A glutamate on an exposed strand marked this site on the Fasciclin domain-containing protein: its backbone paired with the starting minibinder while its side chain formed a salt bridge. Around it lay nonpolar patches bordered by basic residues.

Target sequence: MLENNSKIPSRKFIDLIRESGLEKEIRRGIPVTIFLPNSEALSMVPEEEFNTVSREPERLKSLLKYHIIRGEISVRDMTNLLKDRESAKIITVEGTPIIMRQCGKNCIKVNDAKIIGSDMKVLDFNIHVIDRVLVPEKL

Starting binder, 75 residues: RRLRYRLNGRAYASPEALRADGIRIYPYWRRGAWWARLEDEDGDDAATVRITPAEARRLYRLQYAGAPVDFLLPQ

Folding the sequences together gives this model.
């Protein structure tokens, strides 16, 4: 069956998070917000680049950590932050920031990725589905 | 200032005092407020306390030294 619902996170990406051991590093009882690519977003990553990163456990873990921020950060929180400013930064679990921007009315981007599904709550996770994989900005 | 950092029946005057006793402290935002979670070294005992935005900013700097944290969340 084809996955044609853009608001569903990629099962493959979720499995990578589980296999990486990150669940043990995320403290229980501390809410986190996770930006999960859907399957279409994951398919946009060139296969060679993804396979290269996947073979290096520390690089893969850093990439996955870049999708996680501490706290329960809703789309409403993001909208409020962006009311009077062009952009806002939040430090990820990876240690470098993601940049939030408005992309029109009722549109929020995190780096180059649009939030296309929002505020799915699972255990201590608040999940936003995004349409691109997040890549750290090295500047 | 009145401190609300308590774990295992002990009260602590500062985040530095918590760290000296092996207690980890994690600030986070949830449902319109800032919180701090305190955990002993083994993770067996934990407490959560509401903190001010100023406390949250201070804790973020201590926790993530080396990079400025841009606190753009509501105060």
């Amino acid at each position: 069956m084809l996955e044609n619902n853009s608001k569903i996170p990629s099962r493959k990406f979720i499995d990578l998070i589980r296999e990486s051991g990150l669940e043990k590093e995320i403290r229980r009882g501390i809410p986190v917000t996770i930006f999960l690519p859907n399957s279409e977003a994951l398919s946009m990553v060139p296969e060679e680049e993804f396979n290269t990163v996947s073979r290096e456990p520390e690089r893969l873990k850093s990439l996955l950590k870049y999708h996680i921020i501490r706290g329960e950060i809703s789309v409403r929180d993001m909208t409020n932050l962006l009311k009077d400013r062009e952009s806002a930064k939040i430090i990820t679990v990876e240690g470098t920031p993601i940049i939030m921007r408005q992309c029109g009315k009722n549109c929020i981007k995190v780096n180059d990725a649009k939030i296309i599904g929002s505020d799915m709550k699972v255990l201590d996770f608040n999940i936003h589905v995004i349409d691109r994989v997040l890549v750290p900005e090295k500047l | 200032r009145r401190l609300r950092y308590r774990l295992n029946g002990r009260a602590y005057a500062s985040p530095e005092a918590l760290r000296a006793d092996g207690i980890r402290i994690y600030p986070y935002w949830r449902r319109g407020a800032w919180w701090a979670r305190l955990e002993d070294e083994d993770g067996d005992d934990a407490a959560t306390v509401r903190i001010t935005p100023a406390e949250a900013r201070r804790l973020y700097r201590l926790q993530y030294a080396g990079a400025p944290v841009d606190f753009l969340l509501p105060q």

Every structure and outcome here was computed, with no affinity measurement to back it up. Each step made one or two substitutions in the template, meaning the best design up to that point, and was compared with it.

## Step 1: Arg31Glu

Arg31Glu left computed binding about the same. This binder loop arginine had only grazed target Glu72, and the replacement put two negative charges close together. The loop apparently tolerated that, but the substitution was not kept.

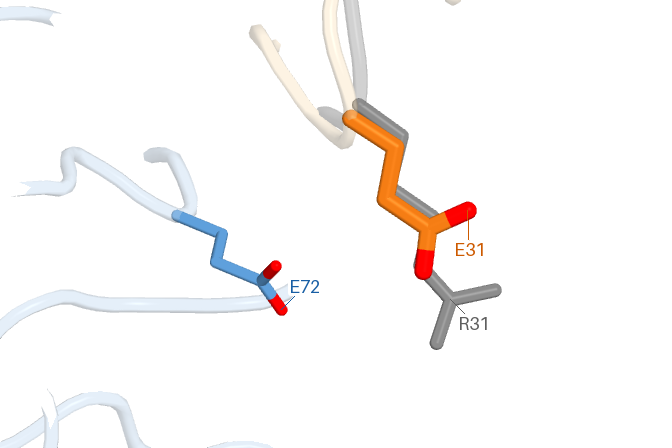
Arg31Glu beside target Glu72, with the old side chain in gray, the new one in orange and target residues in blue. Each close-up shows one of several predicted models, with close polar atoms joined by dashes; the text goes by what most predictions agree on, which may be fewer bonds.

## Step 2: Arg30Asn

The predicted effect of Arg30Asn was negative. From the binder's third strand, Arg30 had rested against target Pro31 and Glu72 and formed a salt bridge with the latter. The variant could not be placed reliably, but asparagine may have been too short to cover that surface. Arg30 stayed.

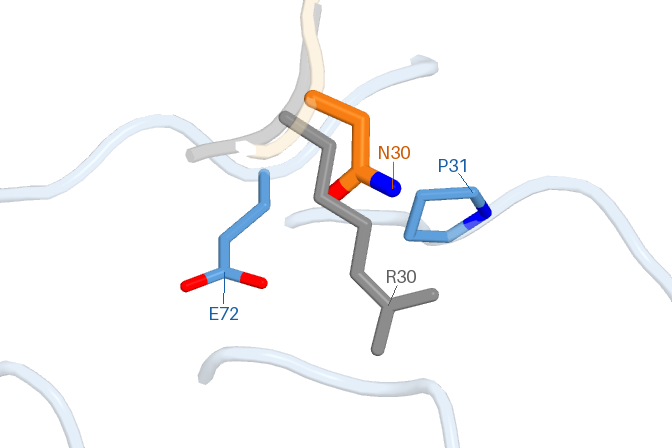
Arg30Asn with target Pro31 and Glu72.

## Step 3: Tyr64Glu

With Tyr64Glu, computed binding went down. The tyrosine, on the binder's second helix, had hydrogen-bonded to target Arg70. An acid might seem a natural partner for arginine, yet no dependable complex emerged. The position perhaps needed nonpolar bulk, and the template was unchanged.

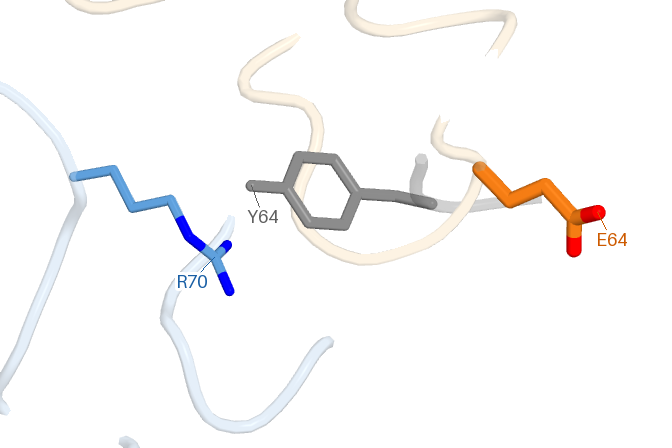
Tyr64Glu with target Arg70.

## Step 4: Trp29Arg

Trp29Arg had a strongly negative predicted effect and was dropped. On the third strand, Trp29 had paired its backbone with target Glu72, leaned on target Ile73 and hydrogen-bonded to target Asp77. Arginine can donate hydrogen bonds too, so the broad aromatic ring was probably the important loss, although the variant's placement was uncertain.

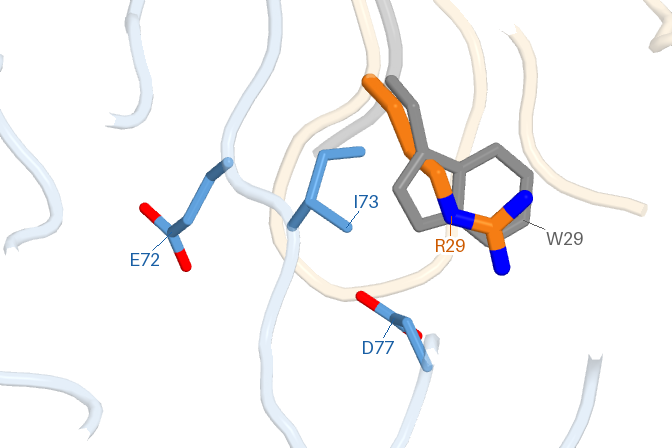
Trp29Arg laid onto the earlier pose, with target Glu72, Ile73 and Asp77.

## Step 5: Tyr26His

Computed binding hardly moved with Tyr26His. This third-strand tyrosine had touched target Arg27 and Ile30, with a hydrogen bond to the arginine. Histidine retained only the Ile30 contact, suggesting that the link to Arg27 was dispensable. The template kept its tyrosine.

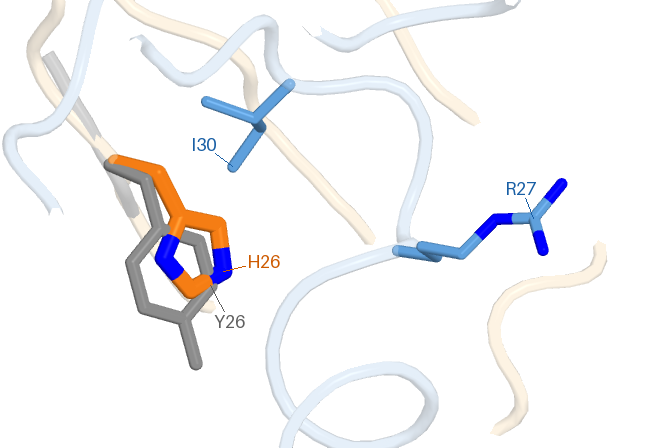
Tyr26His with target Arg27 and Ile30.

## Step 6: Tyr28Arg + Asp70Lys

Tyr28Arg + Asp70Lys sent computed binding sharply down. Binder Tyr28 had covered target Ile30 and Pro31 from the third strand, while loop residue Asp70 only brushed target Lys89. Losing that cover or adding positive charge near a basic surface could have been responsible. With two changes and no trustworthy pose, the cause stayed open, and both were discarded.

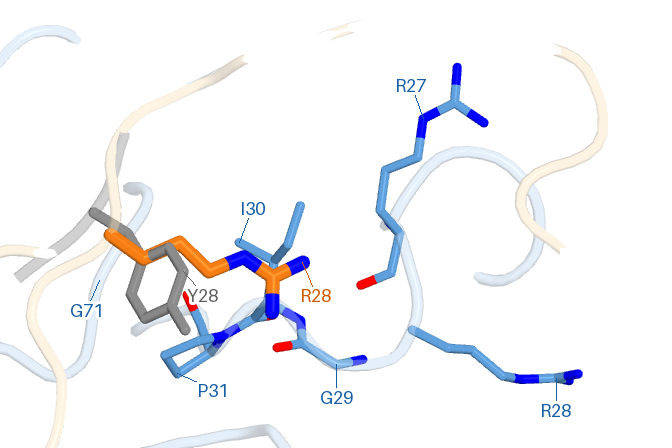
Tyr28Arg laid onto the earlier pose, with target Arg27, Arg28, Gly29, Ile30, Pro31 and Gly71.

## Step 7: Glu39Lys + Pro68Leu

For Glu39Lys + Pro68Leu, the predicted effect was strongly negative. Glu39, on the binder's fourth strand, had formed a salt bridge with target Arg27, and loop residue Pro68 had scarcely reached target Ile91. Charge repulsion and a loosened loop were both plausible, but the variant gave no reliable structure to check. Neither substitution was kept.

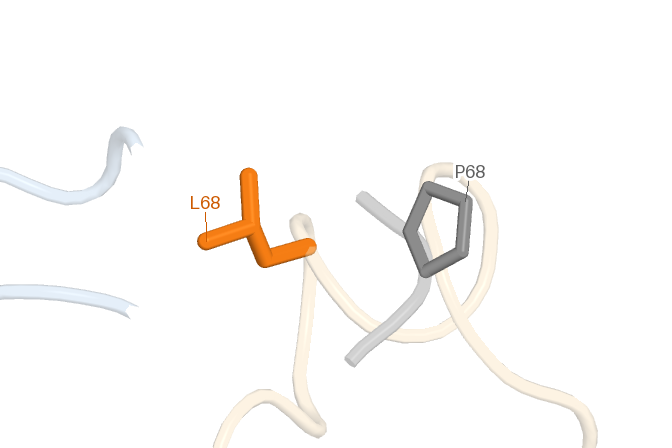
Pro68Leu laid onto the earlier pose, with no target residue near enough to draw.

## Step 8: Tyr28Met + Glu39Asp

Computed binding went far down with Tyr28Met + Glu39Asp, so the template stood. The pair preserved charge, but removed the ring lying on target Ile30 and Pro31 and shortened the acid that reached target Arg27. No convincing pose resulted. Shape or reach probably mattered, though neither substitution was tested alone.

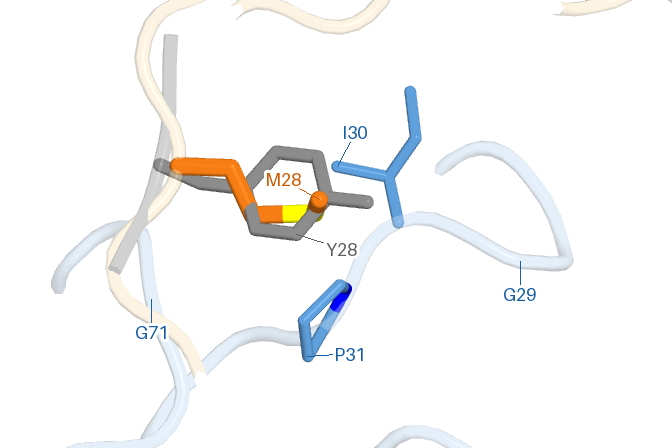
Tyr28Met with target Gly29, Ile30, Pro31 and Gly71.

## Step 9: Leu72Phe

Leu72Phe was neutral in its predicted effect and was not adopted. The binder's loop leucine had sat against target Leu81, Arg85 and Ala88, whereas phenylalanine met target Ile73 and Ile90. One patch seemed to have been traded for another of similar value.

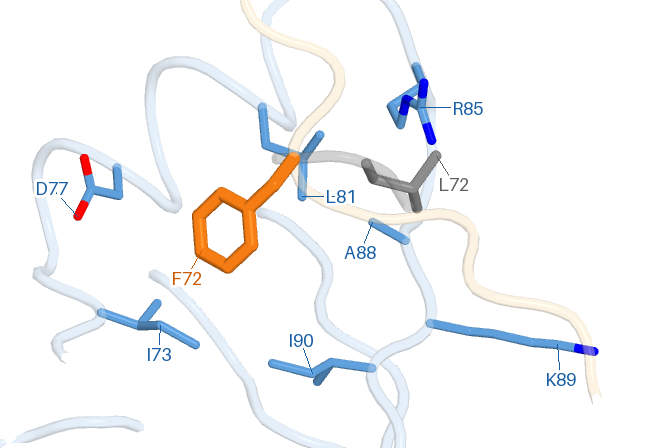
Leu72Phe among target residues including Ile73, Leu81, Arg85, Ala88 and Ile90.

## Step 10: Arg37Lys + Ala67Pro

Arg37Lys + Ala67Pro made little difference to computed binding. On the fourth strand, lysine preserved the hydrogen bond to the backbone of target Arg28 and the contact with target Ile30, but lost that with Gly29. The new loop proline merely skimmed target Gly95. Neither was carried forward.

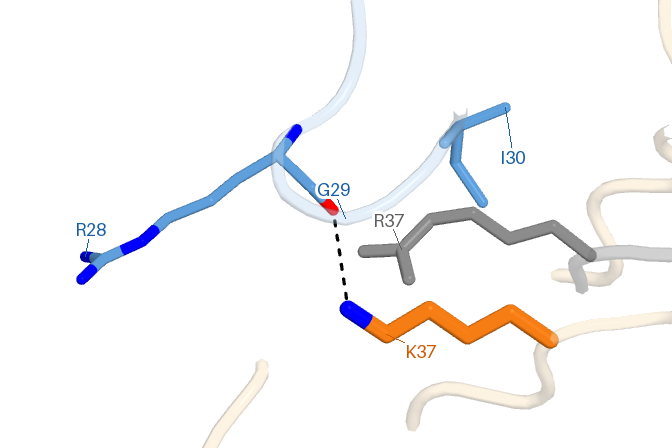
Arg37Lys with target Arg28, Gly29 and Ile30.

## Step 11: Tyr26Gln + Gln63Glu

The predicted effect of Tyr26Gln + Gln63Glu was positive, and the pair entered the template. Binder Gln26 stayed on target Ile30 but gave up target Arg27, which also lost its salt bridge to binder Glu39. Binder Trp29 gained packing against target Asp77, while position 63, on the second helix, had no stable target contact before or after.

These contacts did not readily explain the gain. Extra negative charge may have suited the basic surface, but neither substitution could be credited separately.

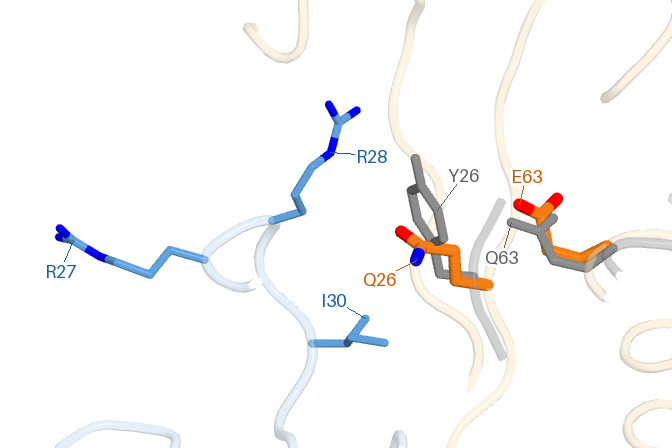
Tyr26Gln + Gln63Glu with target Arg27, Arg28 and Ile30.

## Step 12: Tyr64Leu

Computed binding went up with Tyr64Leu, which was kept. The helix tyrosine had been lying against target Arg70, whereas leucine settled on target Ile91 and the binder shifted. Target Arg70 now met binder Gln26 and Tyr28 and hydrogen-bonded to the backbone of binder Pro27. The benefit may have come from both the aliphatic pairing and the closer engagement of the third strand.

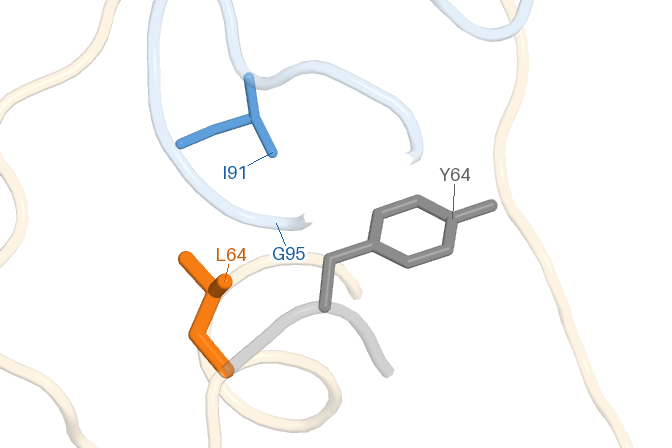
Tyr64Leu with target Ile91 and Gly95, the old binder laid onto the new pose.

## Step 13: Leu72Thr

Leu72Thr had a positive predicted effect and joined the template. By now the leucine was touching target Arg85 and Ala88 and pairing its backbone with target Lys89. Threonine preserved all of this and added a hydrogen bond to the Lys89 backbone. Its hydroxyl probably helped fasten the loop to the edge of that target strand.

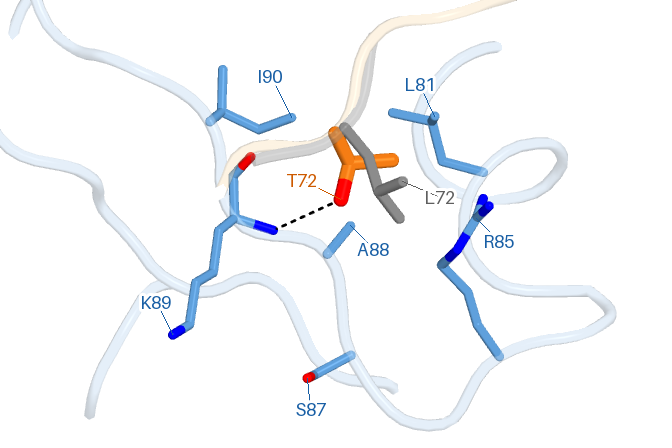
Leu72Thr with target Leu81, Arg85, Ser87, Ala88, Lys89 and Ile90.

## Step 14: Arg24Gln + Asp70Glu

Computed binding held level with Arg24Gln + Asp70Glu. On the third strand, glutamine removed a positive charge near target Arg28 and hydrogen-bonded to target Arg27. In the loop, the longer acid formed a salt bridge with target Lys89. These attractive-looking contacts did not account for the flat result, and the pair was left out.

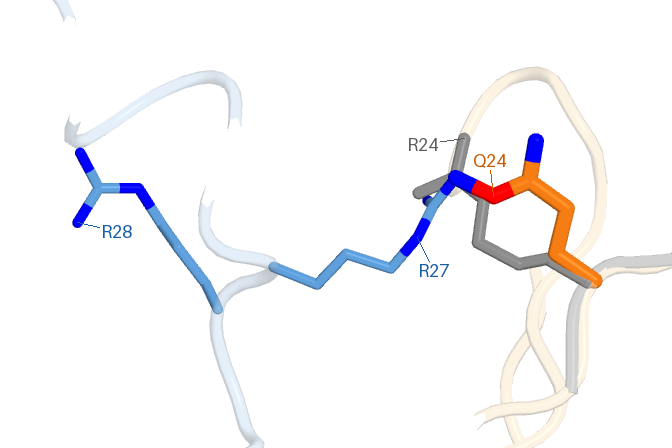
Arg24Gln with target Arg27 and Arg28.

## Step 15: Leu64Asn

Leu64Asn brought computed binding down. The small polar side chain lost leucine's hold on target Ile91, and a new salt bridge between binder Asp70 and target Lys89 did not make up for it. Together with the earlier glutamate result, this suggested a need for hydrophobic surface here. Leu64 remained.

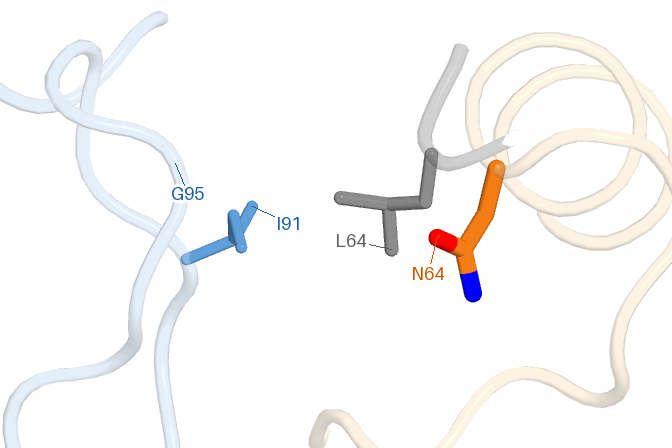
Leu64Asn with target Ile91 and Gly95.

## Step 16: Arg37Tyr + Phe71Leu

Arg37Tyr + Phe71Leu had a negative predicted effect and was set aside. Tyrosine still hydrogen-bonded to the backbone of target Arg28 and touched target Gly29 and Ile30, but no longer packed against Arg28. In the binder loop, Leu71 kept phenylalanine's contact with target Ile91 and added target Lys89. Either the lost arginine packing or the missing phenyl ring might have been the cost.

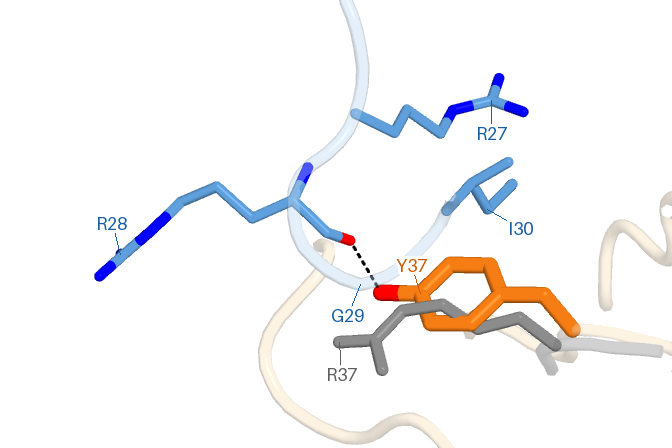
Arg37Tyr with target Arg27, Arg28, Gly29 and Ile30.

## Step 17: Asp70Glu

On its own, Asp70Glu left computed binding essentially unchanged. Glutamate again bridged to target Lys89, which aspartate had hardly reached. Salt bridges can add little when water competes for both charges, as may have happened here. The template retained Asp70.

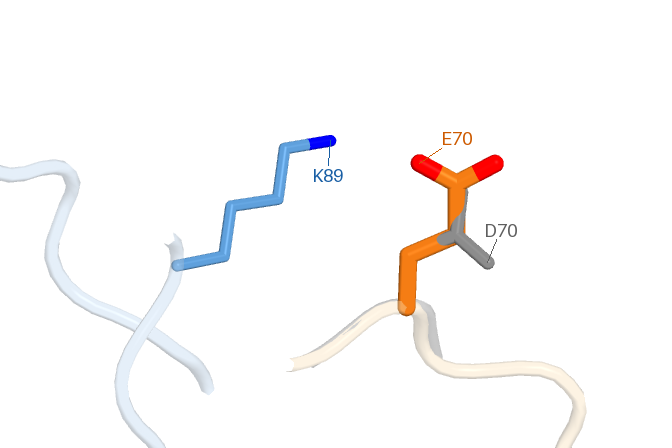
Asp70Glu with target Lys89.

## Step 18: Arg30Tyr

The predicted effect of Arg30Tyr was neutral, so arginine stayed. Tyrosine gave up the salt bridge to target Glu72 yet still lay against that residue and target Pro31. Set beside the drop with asparagine, this implied that covering the surface mattered more than charge.

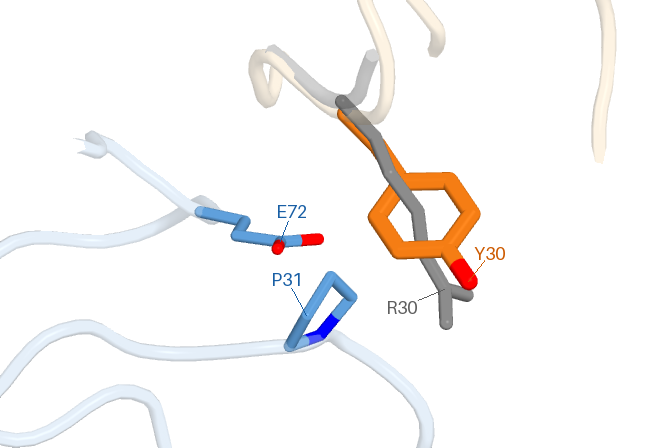
Arg30Tyr with target Pro31 and Glu72.

## Step 19: Thr72Pro

With Thr72Pro, computed binding went down steeply, and threonine was retained. Proline touched target Ile90 but lost target Arg85, Ala88 and the hydrogen bonding to Lys89. Binder Phe71 also came off target Ile91. Proline has neither a backbone NH nor a hydroxyl, so it probably could not pair with the strand, and its rigid ring may have distorted the loop.

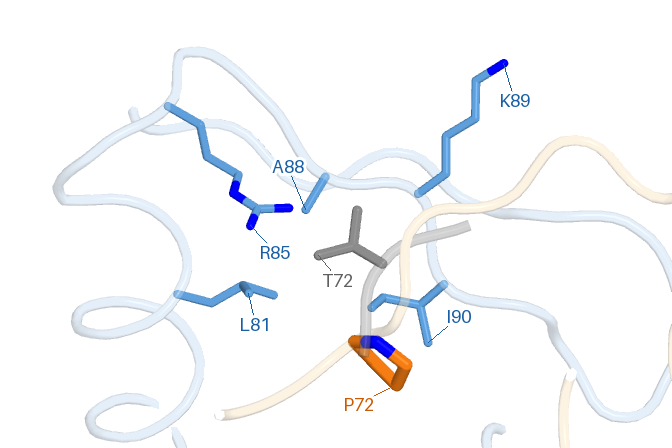
Thr72Pro with target Leu81, Arg85, Ala88, Lys89 and Ile90.

## What the predictions favored

The best design was the template from step 13, carrying Tyr26Gln + Gln63Glu + Tyr64Leu + Leu72Thr. Its computed binding was far better than that of the start, and its interface was confidently modelled, including a salt bridge from binder Glu63 to target Arg70.

Final binder: RRLRYRLNGRAYASPEALRADGIRIQPYWRRGAWWARLEDEDGDDAATVRITPAEARRLYRLELAGAPVDFTLPQ

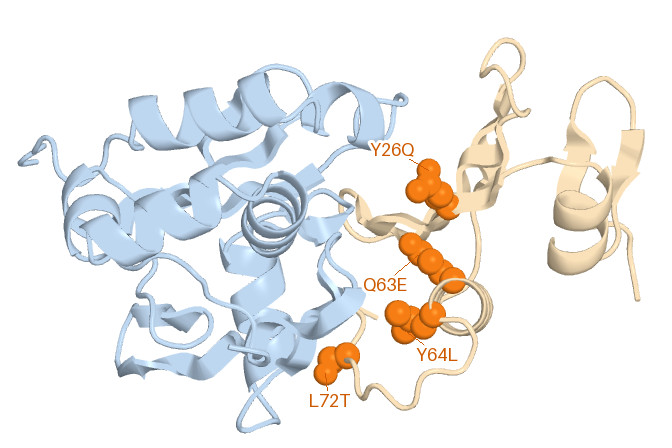
The whole final complex, with the target in pale blue, the binder in pale orange and side chains that differ from the start as orange spheres.

The predictions favored a binder that paired its backbone with the target at both Glu72 and Lys89. Near target Glu72, that meant binder Trp29 and a large side chain at position 30, either arginine or tyrosine. Binder Tyr28 over target Ile30 and Pro31, a basic residue at 37 and Glu39 also looked worth preserving, though that evidence came only from paired substitutions. Near target Lys89, the preferences were threonine at binder position 72 for hydrogen bonding and leucine at 64 against target Ile91. Binder Gln26 and Glu63 were favored as a pair.

The changes to avoid in the binder were arginine at 29, a short side chain at 30, glutamate or asparagine at 64, and proline at 72. An extra salt bridge to target Lys89 brought no predicted gain, so nonpolar fit and hydrogen bonds to the target's backbone appeared to be the better priorities.